Editing a nanobody against an SMP-30/gluconolactonase/LRE family protein

A tryptophan on a strand is the landmark of this site, with histidines and small nonpolar residues nearby. The target is an SMP-30/gluconolactonase/LRE family protein from Enterobacterales, possibly just one domain of it, and the binder is a 124-residue nanobody. Every structure and binding outcome here comes from computation, not measurement.

Target sequence: ANQLGEGPCWHGPEQALYWVDALAPAVHRLDAAGNHDHWVMPEIIGSFVFRRGGGLVGALKTGFATIDLADGAVHTIV

Starting nanobody: QVQLVESGGGLVQTGDSLRLSCAASGRTSSISLMGWFRQAPGKERELVAAILRSNGNTYYADFAKGRFTISRDNAKNMLYLRMSSLKPEDTAVYYCAAIPSTDSPGPGRTQNYWGQGTQVTVSS

Predicted complex (target, then binder):
């Protein structure tokens, strides 16, 4: 799916809406039934895309990083 | 901490238009996203449309695209859903929802804020 910065962006395989939080560095997920999850990030994420194998690639001030949604782990891409 | 009150529901005919309103009060500055959900009798609640507080970008469920418009008035703390070309299958209780921002460390779940709902009934 194409990214529009902070979202909201629909992730079809999960049937869920994702966005990034402008007040705190967090990724949010809201499924169609209204269940809400969040992951606090080490810094503000400017934009993101979904990874085919799960999780996200985000644009951080320090560069691009992968974000593992199982635990919120962030790994910088060189 | 956030209270949501919906209004504007009612009985209408197929093809009619209707505007729903949601008044938000309390700590509204802590809201990250607002949206409309609906629940028909015997069915699971489903997301209709959402709007991101920070940039105003919107999402619409497939059944709503082209017929429904979500909008907001930040000065009045109002959220709206304009529904047009209504069909009997749009009959449901419509709920306003507010999704809080988080300042909690680590992964987690937070409770959303919900209104009490407003009934929309579309007759054939």
């Amino acid at each position: 799916a194409n990214q529009l910065g902070e979202g909201p962006c629909w992730h079809g395989p999960e049937q869920a809406l994702y966005w990034v939080d402008a007040l705190a560095p967090a990724v949010h997920r809201l499924d169609a039934a209204g269940n809400h999850d969040h992951w606090v990030m080490p810094e503000i994420i400017g934009s993101f895309v979904f990874r085919r194998g799960g999780g996200l690639v985000g644009a951080l001030k320090t560069g691009f990083a992968t974000i593992d949604l199982a635990d919120g782990a962030v790994h910088t891409i060189v | 901490q956030v209270q949501l009150v919906e209004s504007g529901g009612g009985l209408v005919q197929t093809g009619d238009s209707l505007r729903l309103s949601c008044a938000a009060s309390g700590r509204t500055s802590s809201i990250s996203l607002m949206g409309w959900f609906r629940q028909a009798p015997g069915k699971e609640r489903e997301l209709v449309a959402a709007i991101l507080r920070s940039n105003g970008n919107t999402y619409y469920a497939d059944f709503a695209k082209g017929r429904f418009t979500i909008s907001r008035d930040n000065a009045k703390n109002m959220l709206y859903l304009r529904m047009s070309s209504l069909k009997p299958e749009d009959t449901a209780v419509y709920y306003c929802a507010a999704i809080p921002s988080t300042d909690s460390p680590g992964p987690g779940r937070t409770q959303n804020y919900w209104g009490q709902g407003t009934q929309v009934t579309v007759s054939s």

Numbering runs sequentially along each chain, not by an antibody scheme. Each candidate edits the incumbent, the best binder so far, and is compared with it.

1. Problem: True or false: A50T+T110I is predicted to favor binding. Solution: False; it strongly disfavors predicted binding. Beforehand, binder A50 in CDR2 only grazes target L17, and T110 in CDR3 grazes target H36 and H38. The candidate has no reliable modelled pose, so neither edit can be singled out.

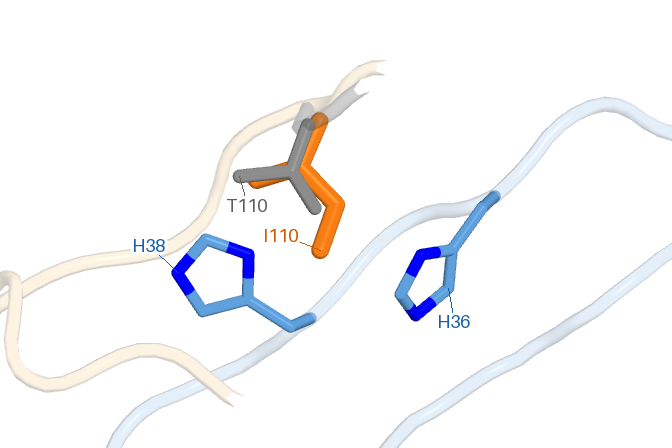
T110I beside target H36 and H38, with the old side chain gray, the new one orange and target residues blue. The close-ups each come from a single predicted structure, whose polar contacts are dashed; the discussion ignores those that don't recur across predictions.

2. Problem: Does L52F improve predicted binding? Solution: No, it makes it far worse. Binder L52 in CDR2 rests against target E6, P8 and W19. With phenylalanine no convincing complex emerges, perhaps because the rigid ring cannot fit where leucine does.

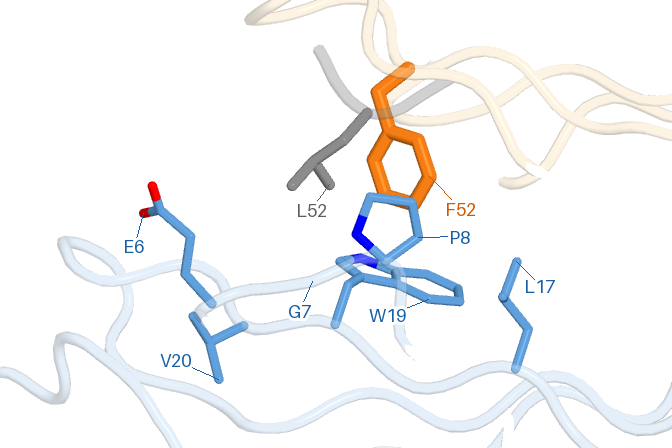
L52F with target E6, G7, P8, L17, W19 and V20.

3. Problem: State how G108V alters the modelled interaction. Solution: It leaves it essentially unaltered. Binder G108 in CDR3 hydrogen-bonds to target H38 through its backbone. Valine keeps that bonding and adds side-chain contact with H38, suggesting that the backbone matters most here. The edit is not kept.

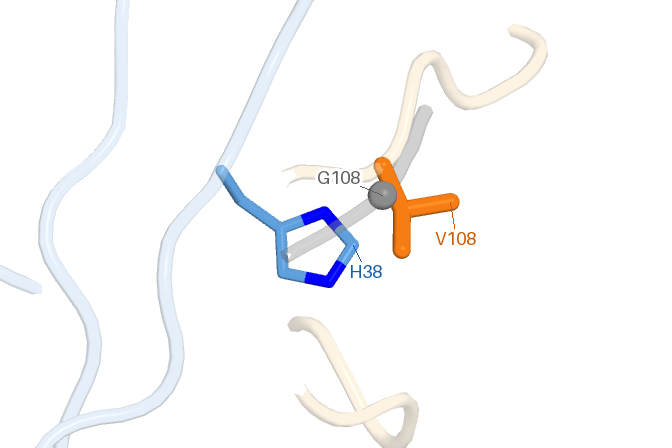
G108V with target H38.

4. Problem: Would P100A hurt the binder's predicted grip? Solution: Yes, severely. Binder P100 in CDR3 only brushes target H28 and H36, and alanine still brushes H28. So small a contact change does not explain the loss; proline may instead hold the loop in shape.

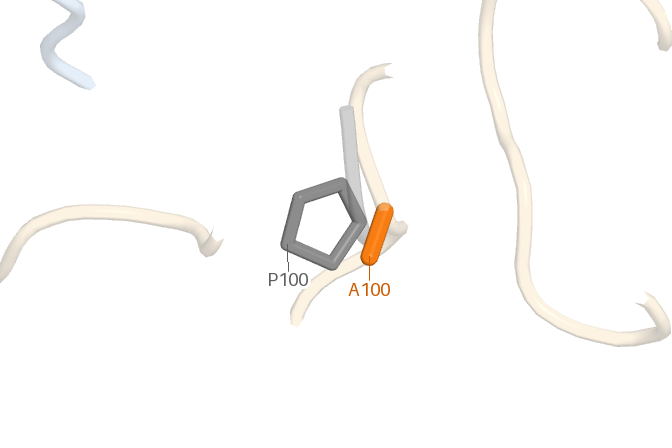
P100A, with no target residue close enough to be drawn.

5. Problem: Is T110S expected to bind better or worse than the incumbent? Solution: Neither; about the same. Binder serine lies against target H36 and hydrogen-bonds to H38, which threonine only skims. The closer contact brings no clear gain, and the starting design remains the incumbent.

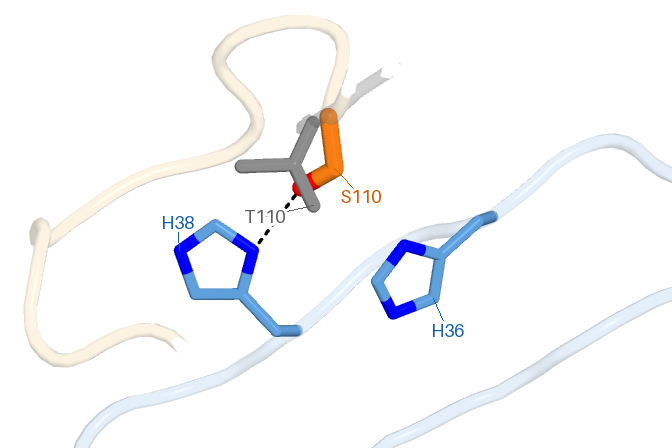
T110S with target H36 and H38.

6. Problem: True or false: S30G+I99M is predicted to favor binding. Solution: True, and both edits are carried forward. Binder position 30 in CDR1 grazes target L23 before and after. In CDR3, methionine meets the same target W19, L30 and H36 as isoleucine, while binder T110 gains a backbone hydrogen bond with H36. Flexible methionine may let the loop settle closer, but neither edit is tested alone.

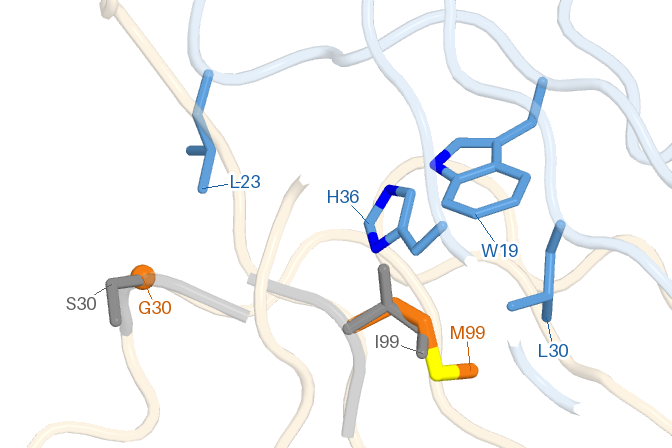
I99M and S30G with target W19, L23, L30 and H36.

7. Problem: Does Y59I+S101Y improve predicted binding? Solution: No, it makes it much worse. In CDR2, binder I59 retains tyrosine's contacts with target P8, W10 and L17 and adds C9. In CDR3, Y101 merely leans on target D21, losing serine's hydrogen bond to it and its contact with L23. Binder R45 also loses its bond to target A33. These polar losses may matter, though the edits cannot be separated.

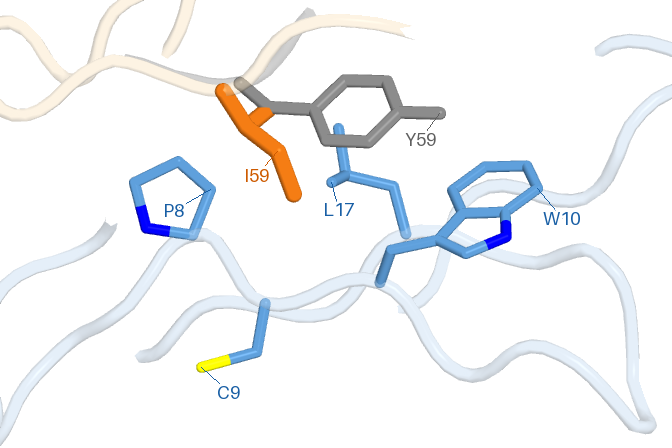
Y59I with target P8, C9, W10 and L17.

8. Problem: State how P100I+N112H alters the modelled interaction. Solution: It is greatly diminished, leaving no trustworthy pose. In the incumbent, binder N112 in CDR3 hydrogen-bonds to target H36 and the backbone of G34. Histidine may not reproduce the amide's geometry, but removing binder P100 could be enough by itself.

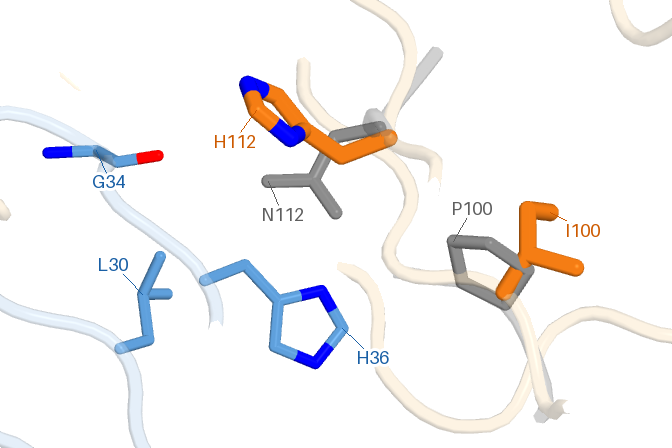
N112H and P100I with target L30, G34 and H36.

9. Problem: Would S32Y+M99S hurt the predicted grip? Solution: Yes, badly, and no dependable complex emerges. Binder S32 in CDR1 hydrogen-bonds to target W19, while M99 covers target W19, L30 and H36. Tyrosine may crowd the tryptophan, and serine may leave a nonpolar gap; either could be responsible.

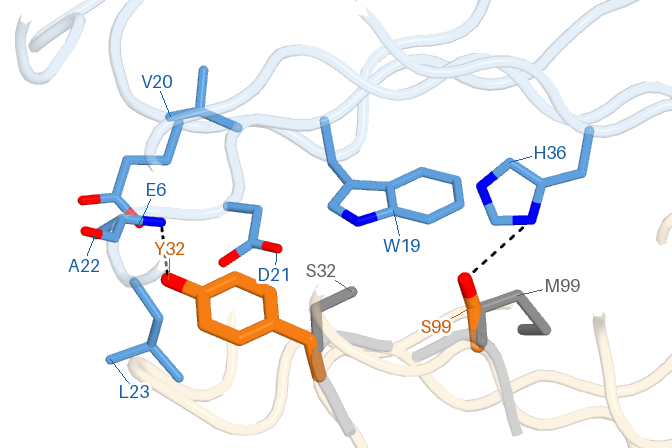
S32Y and M99S with target E6, W19, V20, D21, A22, L23 and H36.

10. Problem: Is P100I+S101G expected to bind better or worse? Solution: Far worse. Binder I100 brushes target H28 and H36 just as proline does, while G101 gives up serine's hydrogen bond to target D21 and contact with L23. A looser CDR3 and the missing hydroxyl are both plausible causes.

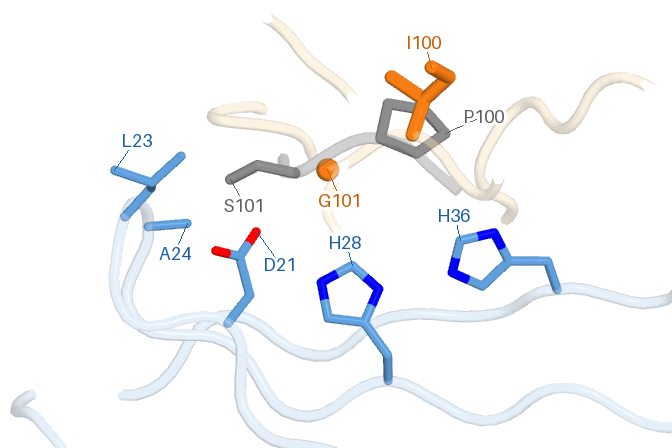
S101G and P100I with target D21, L23, A24, H28 and H36.

11. Problem: True or false: L33M+N57S is predicted to favor binding. Solution: False; predicted binding is about unchanged, and the incumbent stays. In CDR1, binder M33 lies against target P8 and W19 as leucine does. In CDR2, the shorter S57 loses asparagine's hydrogen bond to the target G7 backbone, and binder S54 loses its bond to target E6. Those bonds appear dispensable in this combination.

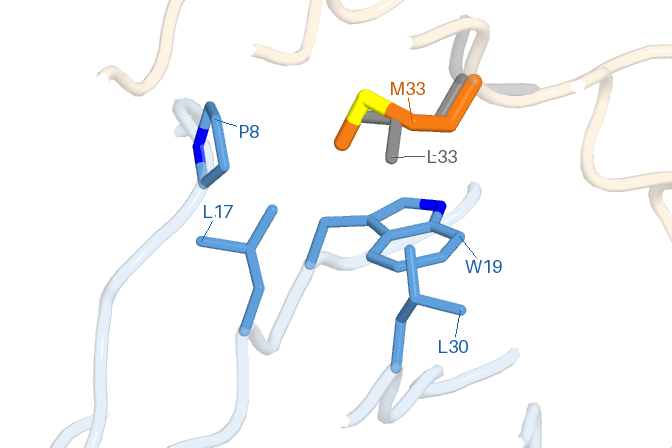
L33M with target P8, L17, W19 and L30.

12. Problem: Does L52G+T110G improve predicted binding? Solution: No, it makes it worse. Binder G52 loses leucine's contacts with target E6 and W19 and hardly reaches P8. Binder G110 keeps the backbone bond with target H36 but loses threonine's packing on it and hydrogen bond to H38. Stripping these side chains probably leaves gaps, though their shares are unknown.

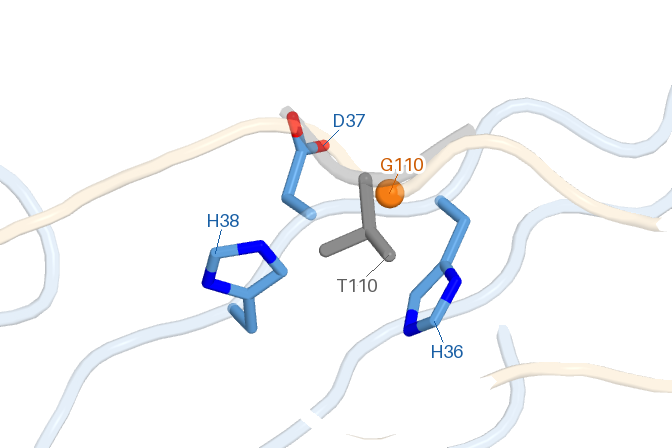
T110G with target H36, D37 and H38.

13. Problem: State how T102P alters the modelled interaction. Solution: It is enhanced, and the edit joins the incumbent. Binder T102 in CDR3 touches target H38 and bonds to D21 through its backbone. Proline forfeits that bond but nestles against target A24, A26, H38 and V40. Its ring likely suits this largely nonpolar patch and may also stiffen the loop.

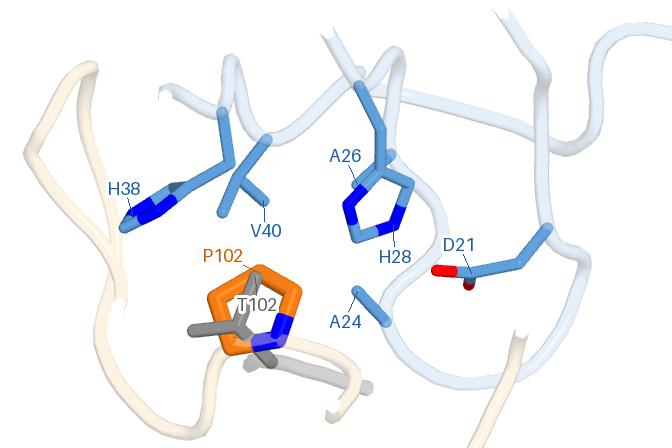
T102P with target D21, A24, A26, H28, H38 and V40.

14. Problem: Would P107Y+T110L hurt the predicted grip? Solution: No, it would improve it, and both edits are kept. In CDR3, binder Y107 meets target W39 and D71 as proline does. Binder L110 keeps the backbone bond with target H36 and trades threonine's hydrogen bond to H38 for packing. Binder G106 and R109 gain hydrogen bonds to the backbones of target V40 and H36, respectively. The larger side chains may seat the loop more snugly along this strand, but neither earns the credit alone.

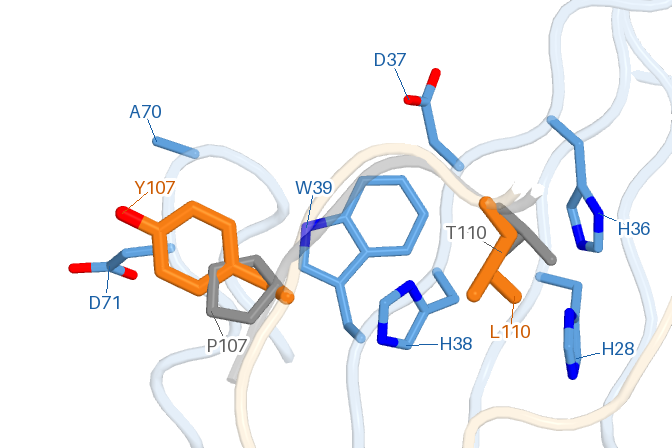
T110L and P107Y with target H28, H36, D37, H38, W39, A70 and D71.

15. Problem: Is S54L expected to bind better or worse? Solution: About the same, so it is not adopted. Binder position 54 in CDR2 swaps a hydrogen bond to target E6 for nonpolar contact with target L23. The trade appears roughly even.

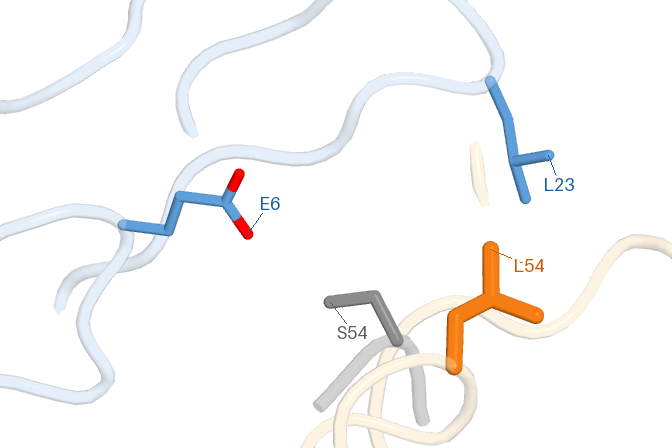
S54L with target E6 and L23.

16. Problem: True or false: R109Y is predicted to favor binding. Solution: False; it sharply disfavors predicted binding. Binder R109 in CDR3 forms a salt bridge with target D37, lies along N35 and H36, and hydrogen-bonds to the H36 backbone. Uncharged tyrosine only skims H36 and D37, and some framework contacts disappear too. Arginine's charge and reach probably anchor this stretch.

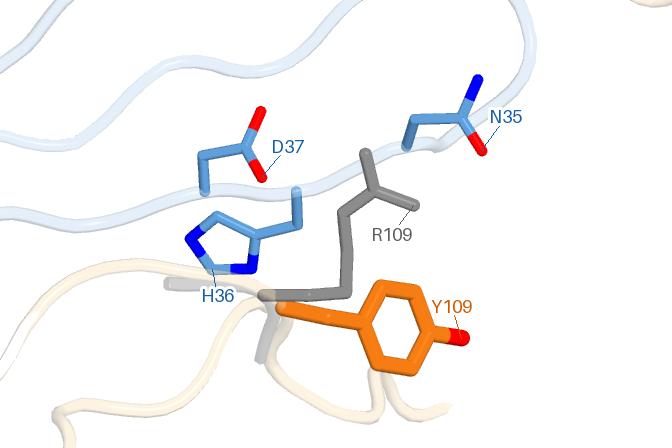
R109Y with target N35, H36 and D37.

The best design overall is candidate 14, carrying S30G+I99M+T102P+P107Y+T110L. It is predicted to bind far better than the start, with a confidently modelled interface.

Final nanobody: QVQLVESGGGLVQTGDSLRLSCAASGRTSGISLMGWFRQAPGKERELVAAILRSNGNTYYADFAKGRFTISRDNAKNMLYLRMSSLKPEDTAVYYCAAMPSPDSPGYGRLQNYWGQGTQVTVSS

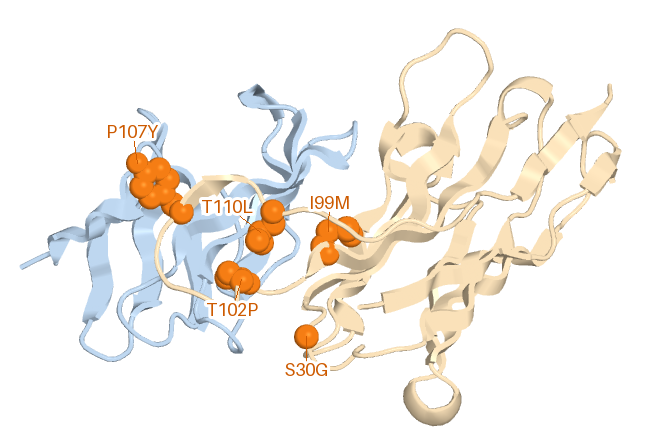
The whole final complex, target pale blue and binder pale orange, with side chains that differ from the start as orange spheres.

The predictions favor nonpolar cover around target W19 from binder L33, L52 and M99, with small S32 supplying a hydrogen bond. Binder Y59 covers target P8, W10 and L17. Framework F37, R45, L47 and W114 hold the target's L30 to G34 stretch, though they go untested.

They also favor a CDR3 that pairs its backbone with the target strand from H36 to V40. Binder position 109 suits arginine, opposite target D37, and 102 suits proline, against target A24, A26 and V40. Tyrosine at binder 107 and leucine at 110 are favored as a pair. Binder S101 and N112 offer compact polar groups to target D21 and H36, although their edits are never isolated. Binder positions 54 and 108 tolerate the nonpolar replacements tried.

The clearest things to avoid in the binder are phenylalanine at 52, tyrosine at 109 and the loss of P100: every candidate lacking that proline is predicted to bind far worse, although it scarcely meets the target.